Interviewer: How does a small helical binder grip a site where greasy leucines and a tyrosine lie among charged side chains? The target is a restriction endonuclease from Acinetobacter, and the binder has 76 residues.

Target: MTQYDSNPLHAHPLVHTLIKIINVDSHEEFLNLLEDKLVLASEKVCSSAKKNSSVKTFNELCDSAKRNIQDPKELKLHLELLEKKLEDDISCQIAHMLDESGFIAEHDPNHNGHVDILVRSQNKKFKWLGEAKLYGGKKYSEKGLYQLVNDYSLGNPNESGGVLIYLNSTQYNVMEVVTQWQEYLQQISIDSAARLKNFTYNYRADYPLIFVSEHDHHKTGIKYKIRHCCLDIRIDF

Starting binder: SEYERKQMEIYDEHDRENAALYEEERAVSAEVDKQPDPPSDADMKKNFANIAPVLDKLDAAWDRYKARIKALDAAN

Structure prediction before any mutation:
Amino acid sequence: MTQYDSNPLHAHPLVHTLIKIINVDSHEEFLNLLEDKLVLASEKVCSSAKKNSSVKTFNELCDSAKRNIQDPKELKLHLELLEKKLEDDISCQIAHMLDESGFIAEHDPNHNGHVDILVRSQNKKFKWLGEAKLYGGKKYSEKGLYQLVNDYSLGNPNESGGVLIYLNSTQYNVMEVVTQWQEYLQQISIDSAARLKNFTYNYRADYPLIFVSEHDHHKTGIKYKIRHCCLDIRIDF
Amino acid sequence: SEYERKQMEIYDEHDRENAALYEEERAVSAEVDKQPDPPSDADMKKNFANIAPVLDKLDAAWDRYKARIKALDAAN
Repeated sequence: MTQYDSNPLHAHPLVHTLIKIINVDSHEEFLNLLEDKLVLASEKVCSSAKKNSSVKTFNELCDSAKRNIQDPKELKLHLELLEKKLEDDISCQIAHMLDESGFIAEHDPNHNGHVDILVRSQNKKFKWLGEAKLYGGKKYSEKGLYQLVNDYSLGNPNESGGVLIYLNSTQYNVMEVVTQWQEYLQQISIDSAARLKNFTYNYRADYPLIFVSEHDHHKTGIKYKIRHCCLDIRIDF
Repeated sequence: SEYERKQMEIYDEHDRENAALYEEERAVSAEVDKQPDPPSDADMKKNFANIAPVLDKLDAAWDRYKARIKALDAAN
């Protein structure tokens, strides 16, 4: 008898989910399990935002920079450096959570460039490439998407992508950011500079804060799927 | 087609230029990461002097790329 057959731990939902992730052998199941874990990771980052040292440190350093830097261009660029540090710290936290969930997840590996998050199944058949950006407007997120599609991805079967937008502003709620992003992508998809040929999208019916886009990948001509979600990291919303 | 050849040339040139600039940006960010937290006023001025030219080049490269694609598409 294997350790799975009579052990009540296998019936426990957390153990069952872990076993499913470790043994996944279908691309669709891999992506569904990953998407569910991304939602949970987002909720964990959000629920602990006041205790998240990366976000607290970012806010303190931004406040200090605003007090101490007089030149508006110097201030803007210093804040951009702080934003890149926060992006990196949050992406590292997400990658660690995904790795603990039973995926093989790495932060900032060299995979045709420096991908923010790389996730693979344990059997290494399936690959997901994640690009992360702090919310800074539609053009800001477009550059990250371009890197994902054009620099990092090969467009092979069993490969897919993700765009993670980290929301640290109080101007818009999560659904507004996701909607603005989806509408912008549809607008730019007719521009060949975006390289989003035959773009389509679908919101997840039971969780409309995530949508999946598809387009013909320029390297292979195969449908390339990208999951888009906004992760709320605001401490004092 | 001639359009497709010109389009791929623009893509390839942009991709090569970006790759070099991203390596410059990472090098500057690595030096910033070595500084005390929070950085001194002198470190902040140094960071600005080091990163601003790289970010300006990245913005210029993106704008040039978009303009070149727009011009190609308008001609076809």

Designer: It has to cover nonpolar surface while leaving polar groups a partner or access to water. All structures and binding outcomes here are computed predictions, not measurements.

Interviewer: The first step is Y22->N/I69->V. In binder helix 1, Y22 rests against target Q147; in helix 2, I69 meets target S192 and A193. Is predicted binding better or worse than at the start?

Designer: Neither; it looks about equal, so the start remains the running best. V69 keeps the same partners, while N22 only grazes target Q147 and D151. New links elsewhere, from binder N18 to target D151 and binder K45 to target E74, may compensate.

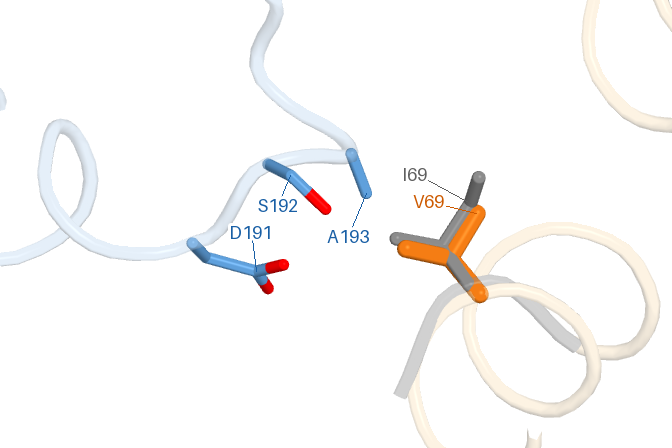
I69->V beside target D191, S192 and A193, with the old side chain gray, the new one orange and target residues blue. These views use one predicted model apiece and draw its polar contacts as dashes; only those that persist from model to model count as bonds in the text.

Interviewer: W62->E/I69->Q changes I69 along with W62, which lies across target E142, K143 and Y146. Claim: this variant and the running best are predicted to bind about equally. True or false?

Designer: False; it is predicted to bind far worse, and no reliable pose emerges. Replacing a broad ring with an acid near target E142 could cost packing and add repulsion, though either edit may contribute.

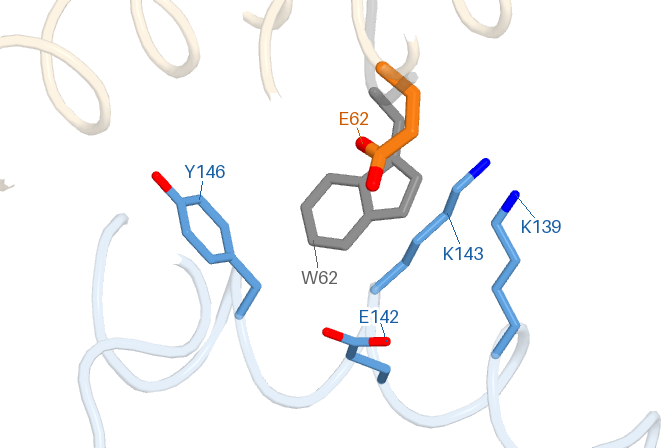
W62->E overlaid on the earlier pose, near target K139, E142, K143 and Y146.

Interviewer: Binder E25 forms a salt bridge with target K84. Binder Y65 contacts target Y146 and A193, hydrogen-bonding to the latter's backbone. Does E25->D/Y65->R help or hurt?

Designer: It hurts predicted binding greatly, leaving the placement uncertain. Aspartate may fall short of the lysine, and flexible arginine may replace the ring poorly.

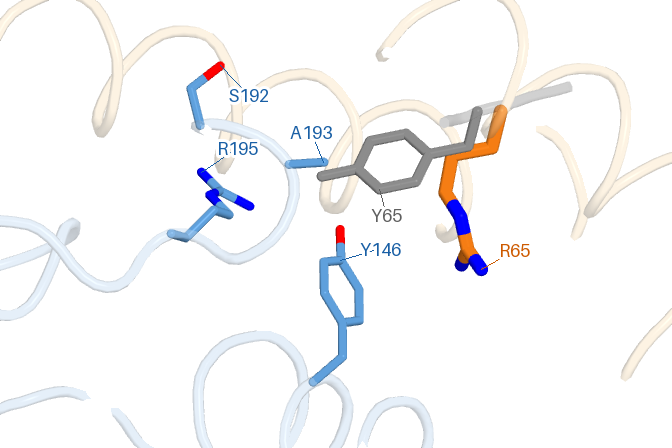
Y65->R overlaid on the earlier pose, near target Y146, S192, A193 and R195.

Interviewer: Binder D15 hydrogen-bonds to target Y146 and pairs with R195, close to the target's acidic D151. Tell me whether D15->A/Y22->A, which also removes the ring against target Q147, leaves binding better or worse.

Designer: Far worse, by prediction, without a dependable pose. Position 22 tolerates asparagine in the first step, so I suspect the loss of D15's polar links, but alanine at 22 could matter too.

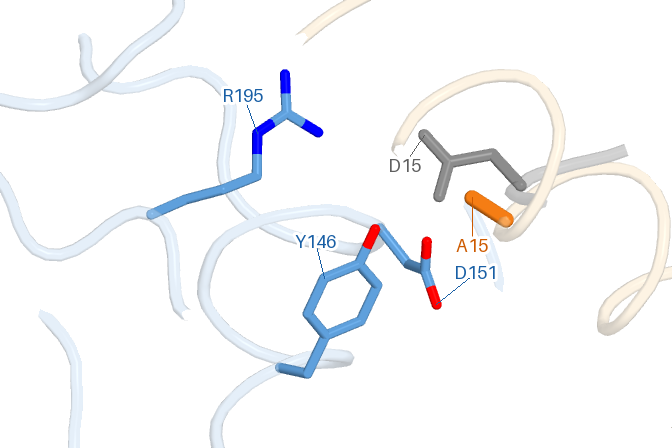
D15->A overlaid on the earlier pose, near target Y146, D151 and R195.

Interviewer: Binder Y11 leans on target R195 and hydrogen-bonds to the S192 backbone. Claim: Y11->F/W62->H, which also shrinks the ring over target Y146, leaves predicted binding about equal. True or false?

Designer: False; predicted binding is worse, and the pose is unclear. Phenylalanine lacks the hydroxyl and histidine covers less surface, so either could be responsible.

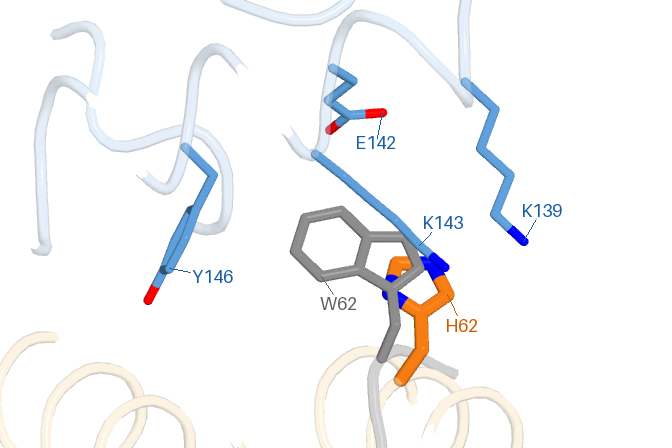
W62->H overlaid on the earlier pose, near target K139, E142, K143 and Y146.

Interviewer: P39, in the binder's loop, has no lasting target contact, whereas Y65 bonds to target A193. Does P39->D/Y65->F help or hurt?

Designer: It hurts badly in the prediction, with no trustworthy placement. The ring survives but its hydroxyl goes, which may matter; losing proline could also loosen the loop.

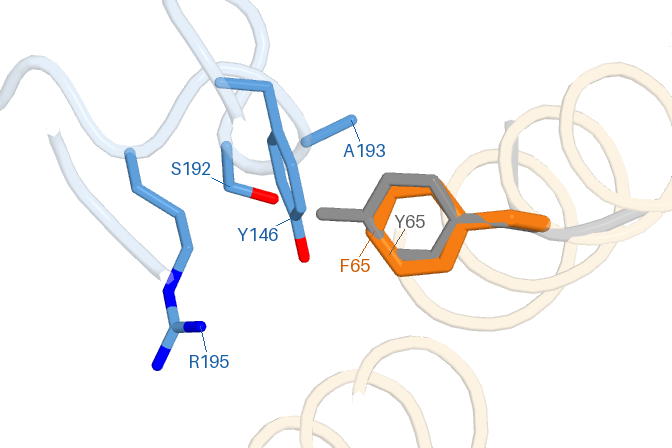
Y65->F overlaid on the earlier pose, near target Y146, S192, A193 and R195.

Interviewer: P38->D/Y65->H replaces that same tyrosine and a loop proline that brushes target L61. Better or worse than the running best?

Designer: Predicted binding is far worse, again without a settled pose. Histidine can hydrogen-bond but probably cannot match tyrosine's reach, and the proline edit again clouds the cause.

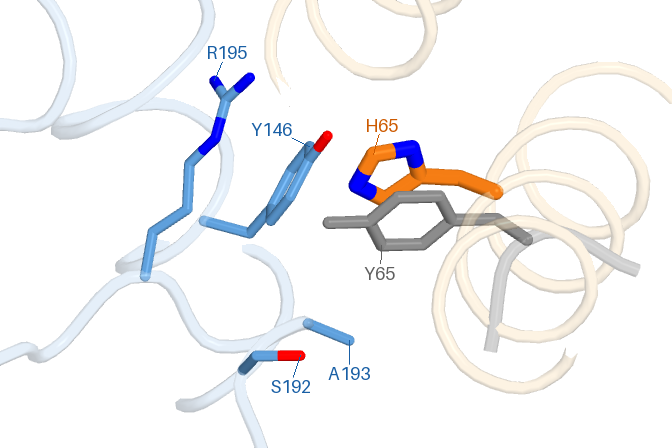
Y65->H beside target Y146, S192, A193 and R195.

Interviewer: In binder helix 2, D56 has no regular partner, while D73 hydrogen-bonds to target S192 near the acidic D191. Claim: D56->T/D73->S leaves predicted binding about equal. True or false?

Designer: False; it is predicted to be far worse. Removing an acid near another acid sounds attractive, but there is no reliable pose to explain the result.

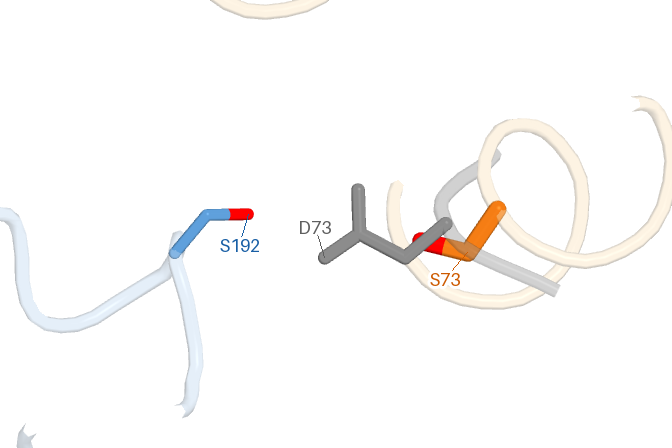
D73->S overlaid on the earlier pose, near target S192.

Interviewer: Neither S29 in binder helix 1 nor D37 in the loop touches the target consistently. Does S29->Y/D37->W help or hurt?

Designer: It helps predicted binding, and both edits enter the running best. Y29 lies against target L81 and K84, and W37 against target L61, L82 and K85. Together the rings probably bury leucines and the nonpolar stems of lysines, outweighing lost salt bridges from binder E25, R26 and K66.

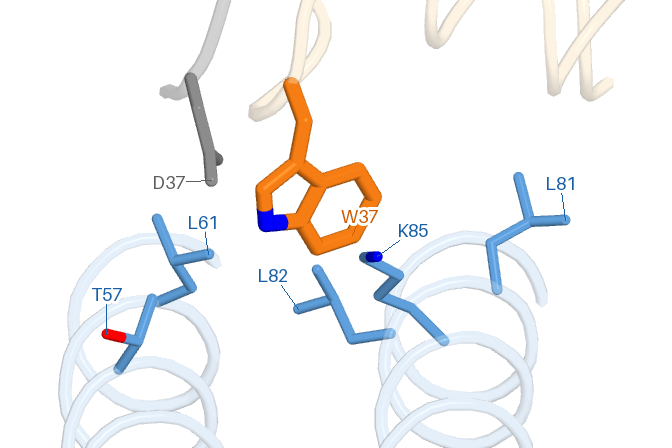
D37->W among target T57, L61, L81, L82 and K85.

Interviewer: Binder L55 skims target L77 and E80, and Y65 still sits against target Y146 and A193. Tell me whether L55->Y/Y65->W binds better or worse than the new running best.

Designer: Far worse, as modelled. Y55 makes only glancing contact. W65 keeps target Y146 but loses A193 and its backbone bond, and binder D15 loses target R195. A bigger ring apparently does not ensure a better fit.

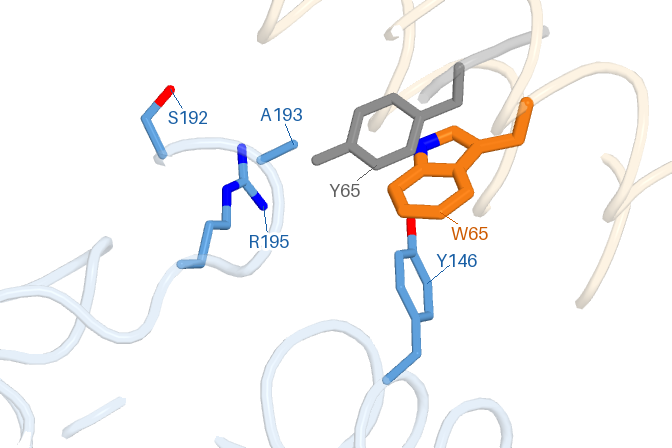
Y65->W beside target Y146, S192, A193 and R195.

Interviewer: Binder I51, in helix 2, touches target L77 and L81. Claim: I51->L/Y65->I, which also replaces the ring at target Y146, leaves predicted binding about equal. True or false?

Designer: False; it is predicted to be worse. The pose shifts, L51 keeps only target L77, and I65 has no stable contact. Binder H14, D15 and Y22 lose contacts too, suggesting that the tyrosine helps position the binder.

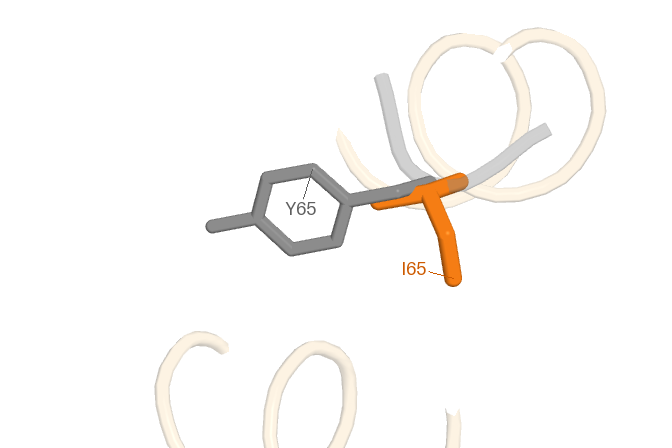
Y65->I with the old binder overlaid on the new pose and no target residue close enough to draw.

Interviewer: Binder F48, also in helix 2, lies against target K73, E74 and L77, near I51 on the leucines. Does F48->Q/I51->L help or hurt?

Designer: It helps predicted binding greatly, and both edits carry forward. Q48 stays against target L77 and hydrogen-bonds to H78, while L51 settles on target L81. Binder A52 gains target L77, though D15's bond to target Y146 goes. Glutamine may suit this polar rim better than phenylalanine, but neither edit is tested alone.

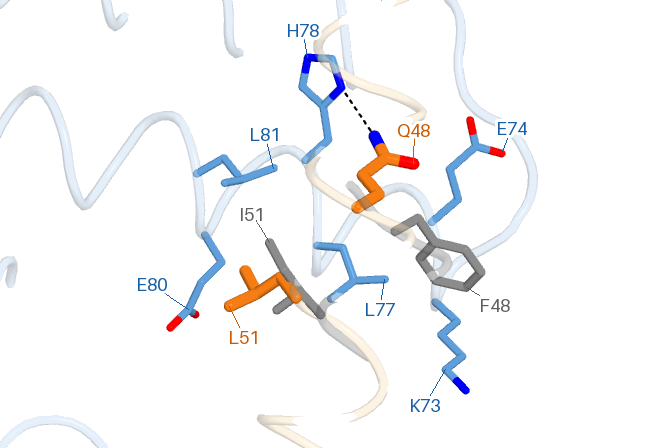
F48->Q/I51->L beside target K73, E74, L77, H78, E80 and L81.

Interviewer: Q7, in binder helix 1, just reaches target S192, and Y65 now hydrogen-bonds to target R195 as well as A193. Is Q7->F/Y65->F better or worse than the running best?

Designer: Far worse in the prediction, with no convincing pose. Y65->F fares badly with different companion edits, which points to the hydroxyl without proving its role.

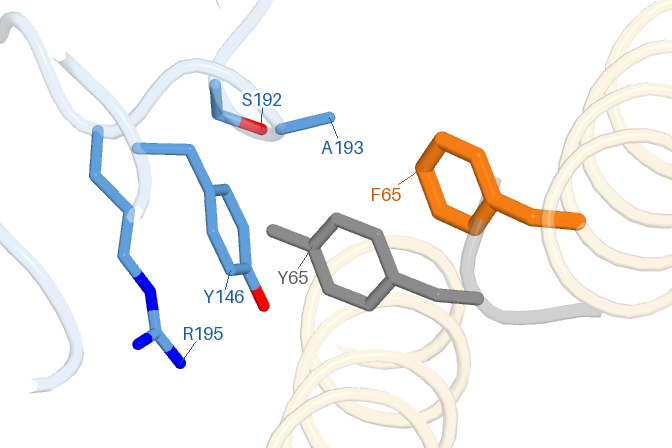
Y65->F beside target Y146, S192, A193 and R195.

Interviewer: Binder D15 pairs with target R195 despite nearby D151, and binder A52 touches target L77. Claim: D15->N/A52->F leaves predicted binding about equal. True or false?

Designer: False; predicted binding is far worse. N15 loses the salt bridge, F52 still meets target L77, and the pose shifts, taking binder H14 and W62 off target Y146. Lost charge or added bulk could drive that movement.

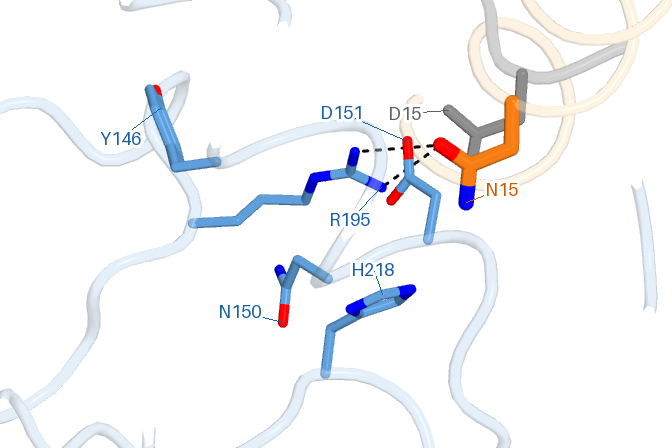
D15->N among target Y146, N150, D151, R195 and H218.

Interviewer: Binder Y11 hydrogen-bonds to target S192 and R195 and rests against R195 and H218. Binder L58, in helix 2, grazes target K143. Does Y11->V/L58->Y help or hurt?

Designer: It hurts predicted binding severely. V11 retains the packing partners but loses the hydrogen bonds, and Y58 only brushes target K143 and Q147, probably adding too little to compensate.

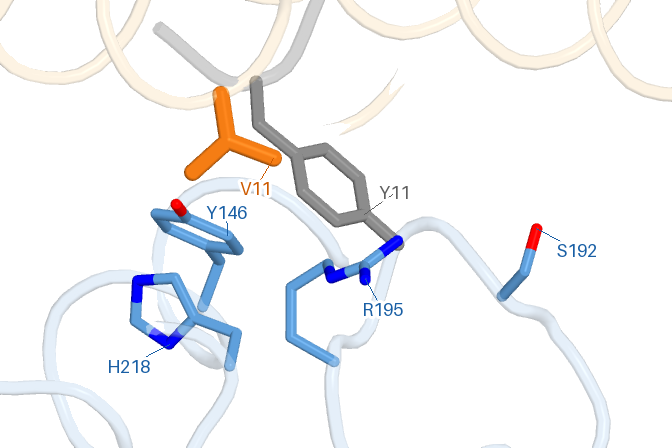
Y11->V beside target Y146, S192, R195 and H218.

Interviewer: Which design ranks highest overall?

Designer: The one carrying S29->Y/D37->W/F48->Q/I51->L, predicted to bind far better than the start, with a confidently modelled interface.

Final binder: SEYERKQMEIYDEHDRENAALYEEERAVYAEVDKQPWPPSDADMKKNQANLAPVLDKLDAAWDRYKARIKALDAAN

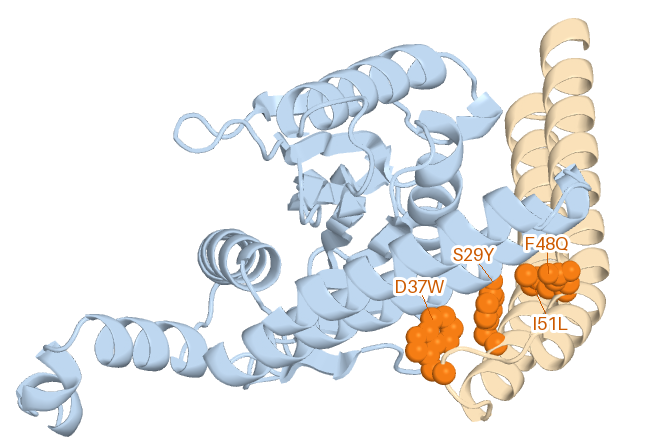
The final complex, with the target pale blue, the binder pale orange and side chains that differ from the start as orange spheres.

Interviewer: So what does this target want from a binder?

Designer: Around target L61, L77, L81 and L82, the predictions favor nonpolar cover with a polar edge: aromatic rings at binder positions 29 and 37, leucine at 51, and glutamine at 48 to reach target H78.

Around target Y146 and S192 to R195, they favor binder tyrosines at 11 and 65 that both pack and hydrogen-bond to backbone, a broad ring at 62, and aspartates at 15 and 73. Binder positions 22 and 69 look more tolerant, at least of asparagine and valine respectively.

Because the edits come in pairs, these assignments are inferences. Still, the predictions argue against replacing binder Y65, trading the loop prolines for acids, or removing a bonded aspartate merely because another acid lies nearby.